# A minibinder for a VapC family toxin

The target is a VapC family toxin from a type II toxin-antitoxin system of Bacteroidota.

Target sequence: MNGNKVVLDSNIIIYLTKKQVEGTFLLNYDEVYVSIVAYMEVLGFHFTDPQEQQGTEEFLRQVEIIHTDFLIADFVIGYRKTRKIKLPDAITLATARRLNADLITVNEQDFRGLDPLVRIVVPPLIDR

Starting binder, 67 residues: MPEFFKGFPPEALRVLERLYREYRAARRRLESGEGLTPEEREEDEEEARRAVRTMAIIIFVFALQLN

The target's site includes nonpolar Leu26, Leu27 and Phe59, acidic Asp30, Glu31 and Glu64, and the backbone between Leu16 and Gly23. All structures and outcomes here are computed predictions rather than measurements.

Changes are always in the binder, and the residues they contact are the target's. Each design is made from the baseline, the best design so far.

## Around target Leu27 and Gly23

Design 1 changes glutamate 11 to phenylalanine, alanine 56 to histidine and phenylalanine 62 to isoleucine. Glu11 rests on target Leu27, Ala56 grazes Gln62, and Phe62 covers Gly23, Thr24 and Leu27. If these changes go ahead, the baseline is predicted to remain by far the better binder. Phe11 and His56 keep their positions' contacts, but Ile62 hardly reaches Leu27, making lost coverage the likeliest cause.

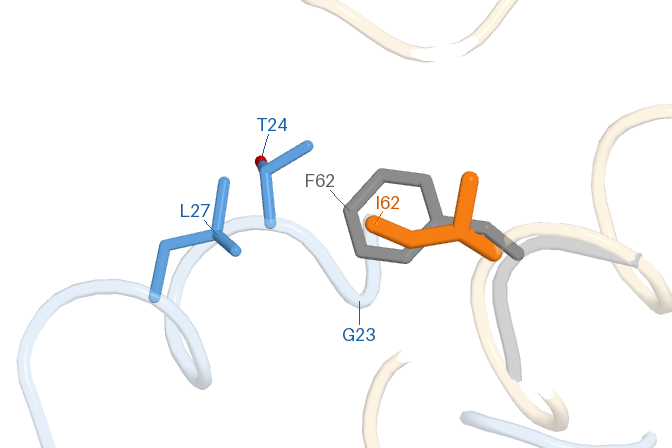
Phenylalanine 62 to isoleucine, old side chain gray and new orange, with target Gly23, Thr24 and Leu27 in blue. These views use one predicted model apiece and draw its polar contacts as dashes; the text counts only contacts that most of the models share.

Design 2 changes arginine 50 to lysine and glutamine 65 to isoleucine. Arg50 forms a salt bridge with target Glu31, and Gln65 hydrogen-bonds to the backbone of Leu16, Val21 and Gly23. I'd call the pair a predicted loser for binding. Lys50 keeps the bridge, while Ile65 meets Phe59 but has no polar group for the backbone bonds, which probably explains the loss.

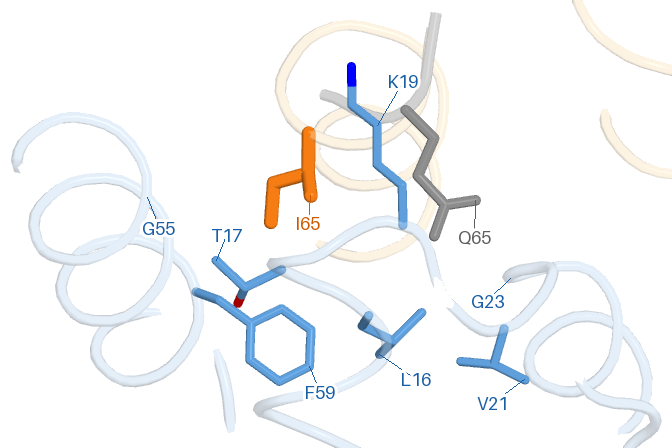
Glutamine 65 to isoleucine, with target Leu16, Val21, Gly23 and Phe59.

## From target Thr17 to Glu64

Design 3 changes alanine 51 to serine, isoleucine 57 to valine and leucine 64 to tryptophan. Ala51 has no stable contact, Ile57 lies against target Val32, Gln62 and Val63, and Leu64 touches Thr17 and Gly55. Versus the baseline, this design is predicted to bind better, and it carries forward. Ser51 stays free and Val57 keeps the same partners. Trp64 adds contact with Glu52, a hydrogen bond to the Thr17 backbone and one from its own backbone to Lys19. The larger ring plausibly contributes, though it is not tested alone.

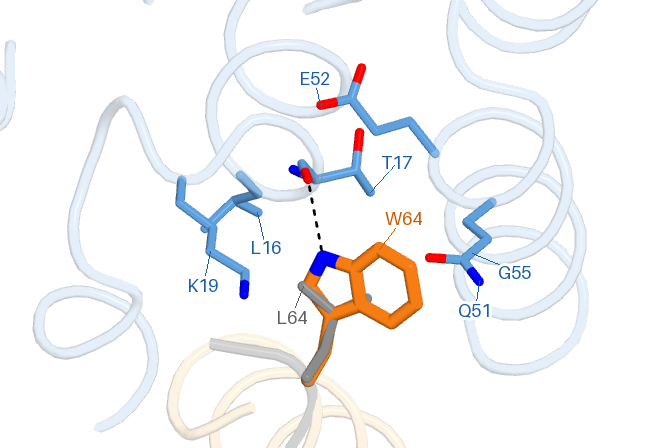
Leucine 64 to tryptophan, with target Thr17, Lys19, Glu52 and Gly55.

Design 4 changes arginine 50 to methionine and arginine 53 to lysine. These arginines pair with target Glu31 and Glu64, respectively. The entry for predicted binding is an improvement, and this becomes the baseline. Met50 gives up its bridge but spreads across Glu31, Tyr33 and Glu64. Lys53 keeps its bridge and bonds to the Gln62 backbone, and binder Arg49 now pairs with Glu64. Broader packing and new polar contacts may both help.

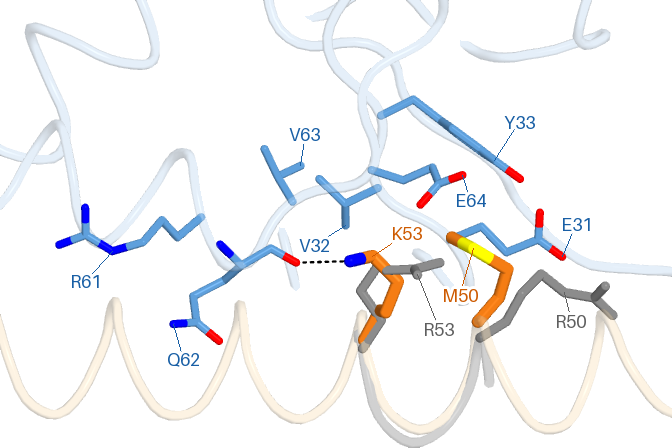
Arginine 50 to methionine and arginine 53 to lysine, with target Glu31, Tyr33, Gln62 and Glu64.

Design 5 changes valine 15 to alanine, isoleucine 58 to glutamate and phenylalanine 60 to methionine. Val15 and Ile58 touch target Leu27, and Phe60 lies over Gly55, Glu58 and Phe59. The predicted binding outcome against the baseline is a large loss. The binder cannot be placed reliably, so contacts offer no explanation, though a charge beside nonpolar Leu27 is a reasonable suspect.

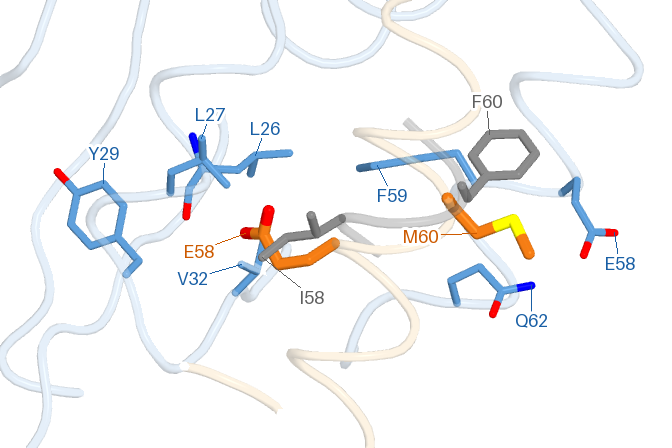
Phenylalanine 60 to methionine and isoleucine 58 to glutamate, overlaid on the baseline's pose, with target Leu26, Leu27 and Phe59.

Design 6 changes glutamate 43 and lysine 53 to phenylalanine. Glu43 has no lasting partner, while Lys53 bonds to target Gln62 and Glu64. If both go ahead, the baseline is expected to stay the better binder. Phe43 finds no partner and Phe53 only skims those residues. Binder Phe60 gains contact with Gln62, apparently too little to replace the lysine's salt bridge and hydrogen bond.

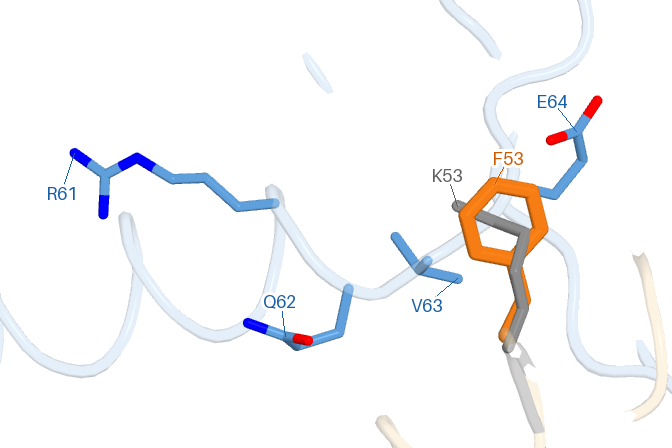
Lysine 53 to phenylalanine, with target Gln62 and Glu64.

## Along target Leu16 to Leu27

Design 7 changes glutamate 11 to tryptophan and tryptophan 64 to histidine. Glu11 grazes target Leu27, and Trp64 covers Thr17, Glu52 and Gly55. I'd call this a heavy loser for predicted binding. Trp11 settles on Leu27. His64 keeps the hydrogen bonds but leans on Lys19 instead of the old surface, suggesting that tryptophan's breadth matters.

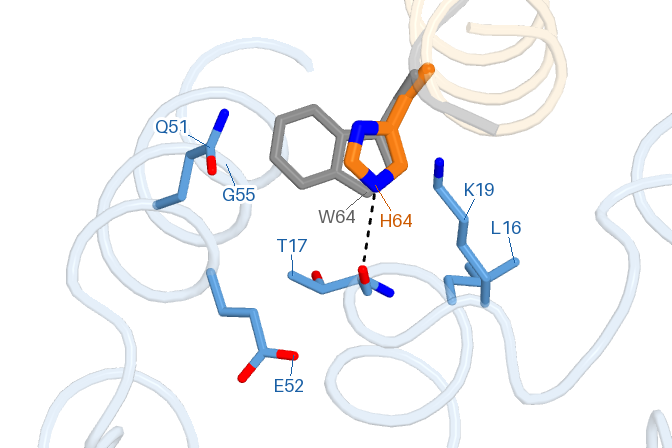
Tryptophan 64 to histidine, with target Thr17, Lys19, Glu52 and Gly55.

Design 8 changes leucine 19 to glutamate and glutamine 65 to arginine. Leu19 brushes target Asp30, and Gln65 holds the backbone around Val21. Versus the baseline, the modelled binding is far worse. Glu19 puts negative charge beside Asp30, and Arg65 trades the backbone bonds for a salt bridge with target Glu22. Either could be responsible.

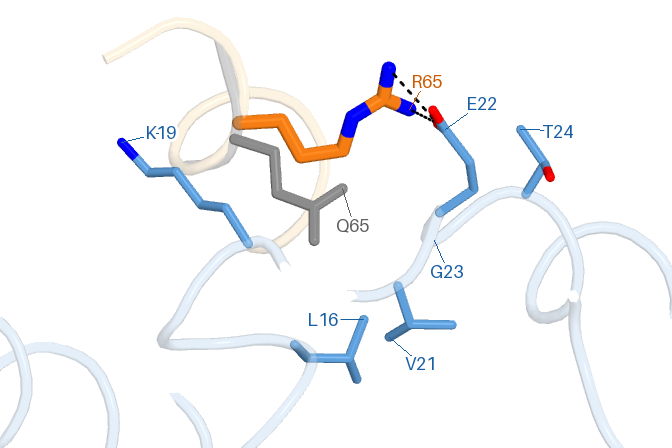
Glutamine 65 to arginine, with target Leu16, Val21, Glu22 and Gly23.

Design 9 changes glutamate 43 to tyrosine and isoleucine 58 to glutamate. Only Ile58 has a stable partner, target Leu27. The entry is a large predicted regression from the baseline. Tyr43 stays unengaged, while Glu58 shifts to Leu26. Stripping water from a carboxylate to set it against leucine is probably costly.

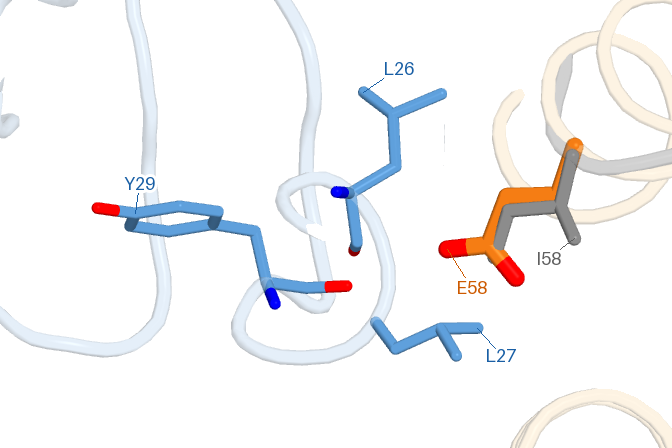
Isoleucine 58 to glutamate, with target Leu26, Leu27 and Tyr29.

Design 10 changes phenylalanine 62 to aspartate and glutamine 65 to asparagine. Both old residues meet the target around Gly23, one by packing and one by hydrogen bonding. The computed binding outcome against the baseline is a large loss. Asp62 loses contact, and Asn65 only grazes Leu16 and Gly23. Aspartate seems poorly suited to covering this surface, and the shorter amide likely lacks reach.

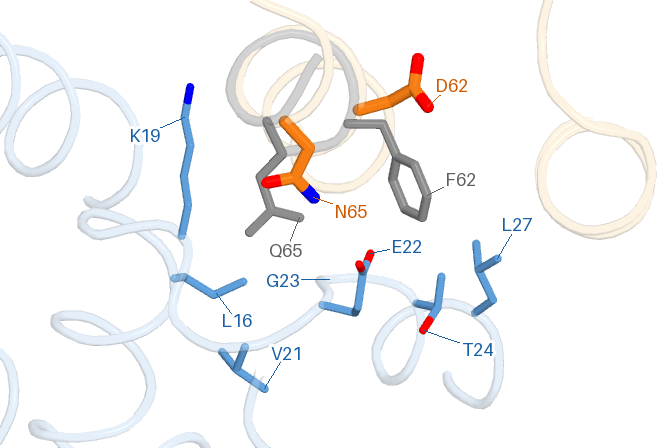
Glutamine 65 to asparagine and phenylalanine 62 to aspartate, with target Leu16, Gly23, Thr24 and Leu27.

Design 11 changes glutamate 46 to aspartate and phenylalanine 62 to leucine. Glu46 brushes target Tyr33, and Phe62 covers Gly23, Thr24 and Leu27. If these go ahead, the baseline is predicted to be roughly matched as a binder, so it stays. Asp46 has no stable contact. Leu62 still covers Gly23 and Thr24, unlike isoleucine or aspartate, which may be why it is tolerated.

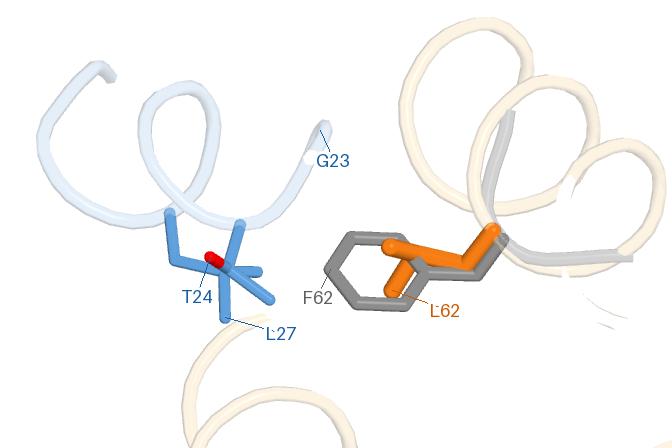
Phenylalanine 62 to leucine, with target Gly23, Thr24 and Leu27.

## The rim and the target's acidic residues

Design 12 changes glutamate 11 to serine, glutamate 40 to arginine and arginine 49 to tyrosine. Glu11 grazes target Leu27, Glu40 is unengaged, and Arg49 pairs with Glu64. I'd call the set neutral for predicted binding, and it is not kept. Ser11 and Arg40 add no contacts. Tyr49 lies against Glu64 and hydrogen-bonds to it, perhaps standing in for the bridge.

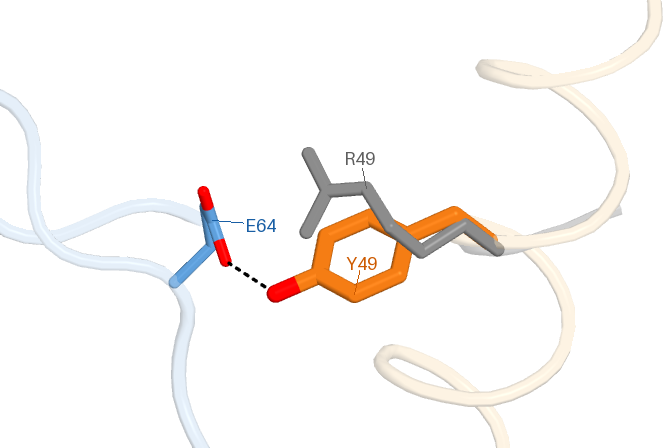
Arginine 49 to tyrosine, with target Glu64.

Design 13 changes glutamate 11 to glutamine and arginine 49 to valine, again beside target Leu27 and Glu64. Versus the baseline, it is predicted to bind about equally well and is set aside. Gln11 sits closer on Leu27, Val49 loses contact, and binder Lys53 drops its hydrogen bond. The Arg49 bridge seems dispensable, or new packing offsets its loss.

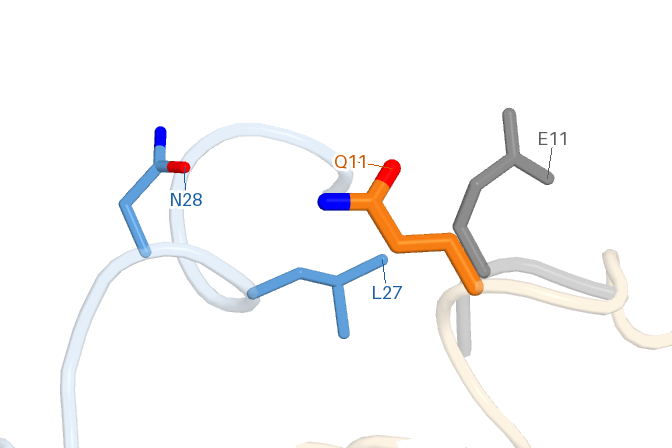
Glutamate 11 to glutamine, with target Leu27 and Asn28.

Design 14 changes proline 10 to aspartate and glutamate 47 to isoleucine. Neither old residue consistently touches the target. The entry is essentially no change in predicted binding, and the baseline stands. The new residues also lack partners, which likely explains the tie.

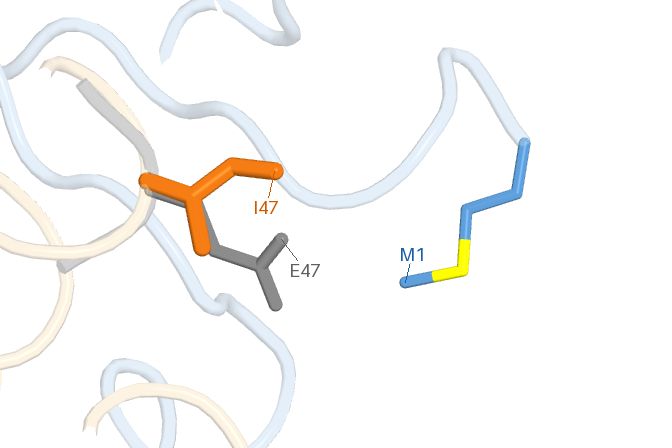
Glutamate 47 to isoleucine, with target Met1.

Design 15 changes arginine 49 to methionine and methionine 50 to glutamine. Arg49 pairs with target Glu64, and Met50 spans Glu31, Tyr33 and Glu64. The predicted binding outcome against the baseline is a loss. Met49 disengages, Gln50 keeps only Glu31, and binder Lys53 loosens its hold. Since design 13 tolerates losing Arg49, reduced packing at position 50 is the likelier cause.

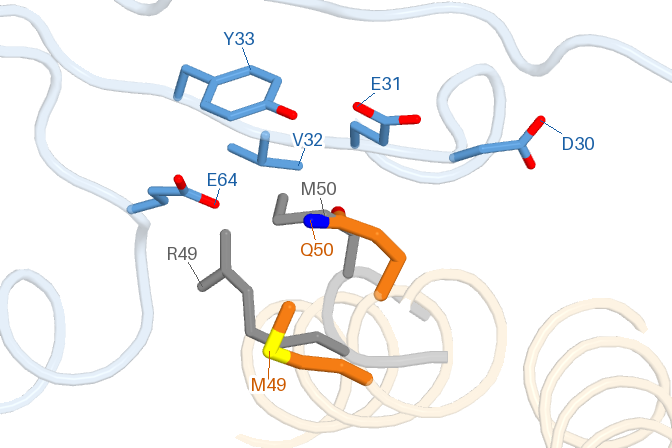
Methionine 50 to glutamine and arginine 49 to methionine, with target Glu31, Tyr33 and Glu64.

Design 16 changes valine 15 to alanine and glutamate 22 to arginine. Val15 touches target Leu27, and binder Glu22 sits near the similarly charged Asp30. With these changes, the baseline is predicted to be outperformed as a binder, and both carry forward. Ala15 still reaches Leu27, Arg22 forms salt bridges with Asp30 and Glu31, and binder Arg18 gains bonds to the Leu27 and Tyr29 backbone. Turning repulsion into attraction probably helps, though the smaller alanine may contribute.

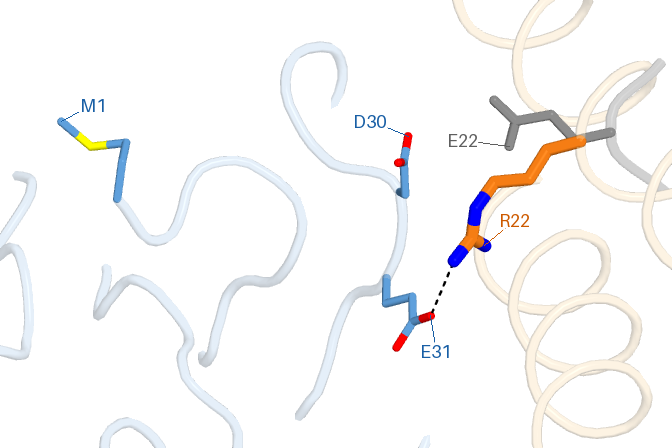
Glutamate 22 to arginine, with target Asp30 and Glu31.

## The target helix around Phe59

Design 17 changes phenylalanine 60 to methionine and asparagine 67 to glutamine. Phe60 covers target Gly55, Glu58, Phe59 and Gln62, and Asn67 brushes Lys19. I'd call the pair neutral for predicted binding, so the baseline stays. Met60 keeps all but Gly55, and the Gln67 backbone bonds to Lys19. A flexible nonpolar chain seems an adequate substitute for the ring.

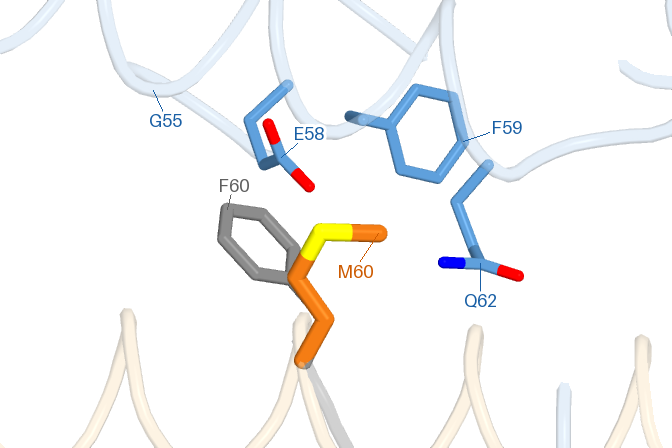
Phenylalanine 60 to methionine, with target Gly55, Glu58, Phe59 and Gln62.

## The whole interface

Design 16 is the best overall, with a confidently modelled interface and far better predicted binding than the start. It carries Ala15, Arg22, Met50, Ser51, Lys53, Val57 and Trp64.

Final sequence: MPEFFKGFPPEALRALERLYRRYRAARRRLESGEGLTPEEREEDEEEARMSVKTMAVIIFVFAWQLN

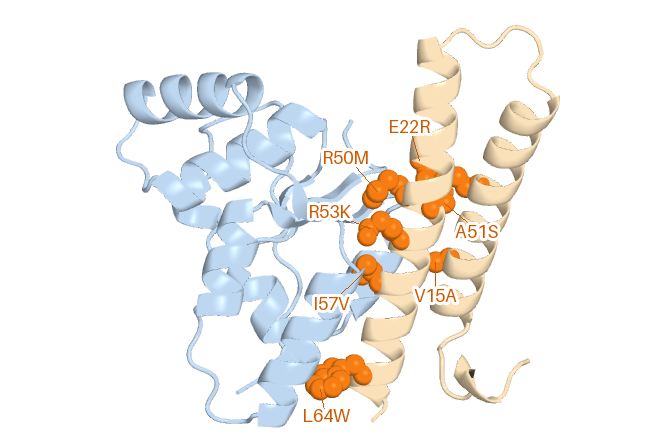
The final complex, target pale blue and binder pale orange, with side chains that differ from the start as orange spheres.

The predictions favor a nonpolar center on the binder's second helix: Ile58 against target Leu27, phenylalanine or leucine at 62 over Gly23 and Thr24, and phenylalanine or methionine at 60 by Phe59. At that helix's end, they favor a broad tryptophan at 64 and a glutamine at 65 that reaches the target's backbone. Facing the target's acidic residues, they favor methionine at 50 for packing and positive side chains at 22 and 53. Binder positions 11 and 49 appear more permissive.

Although the changes come in groups, the predictions argue against acidic residues at binder positions 19, 22, 58 and 62, isoleucine at 62, a smaller ring at 64, and replacements for Gln65 that give up its hydrogen bonds.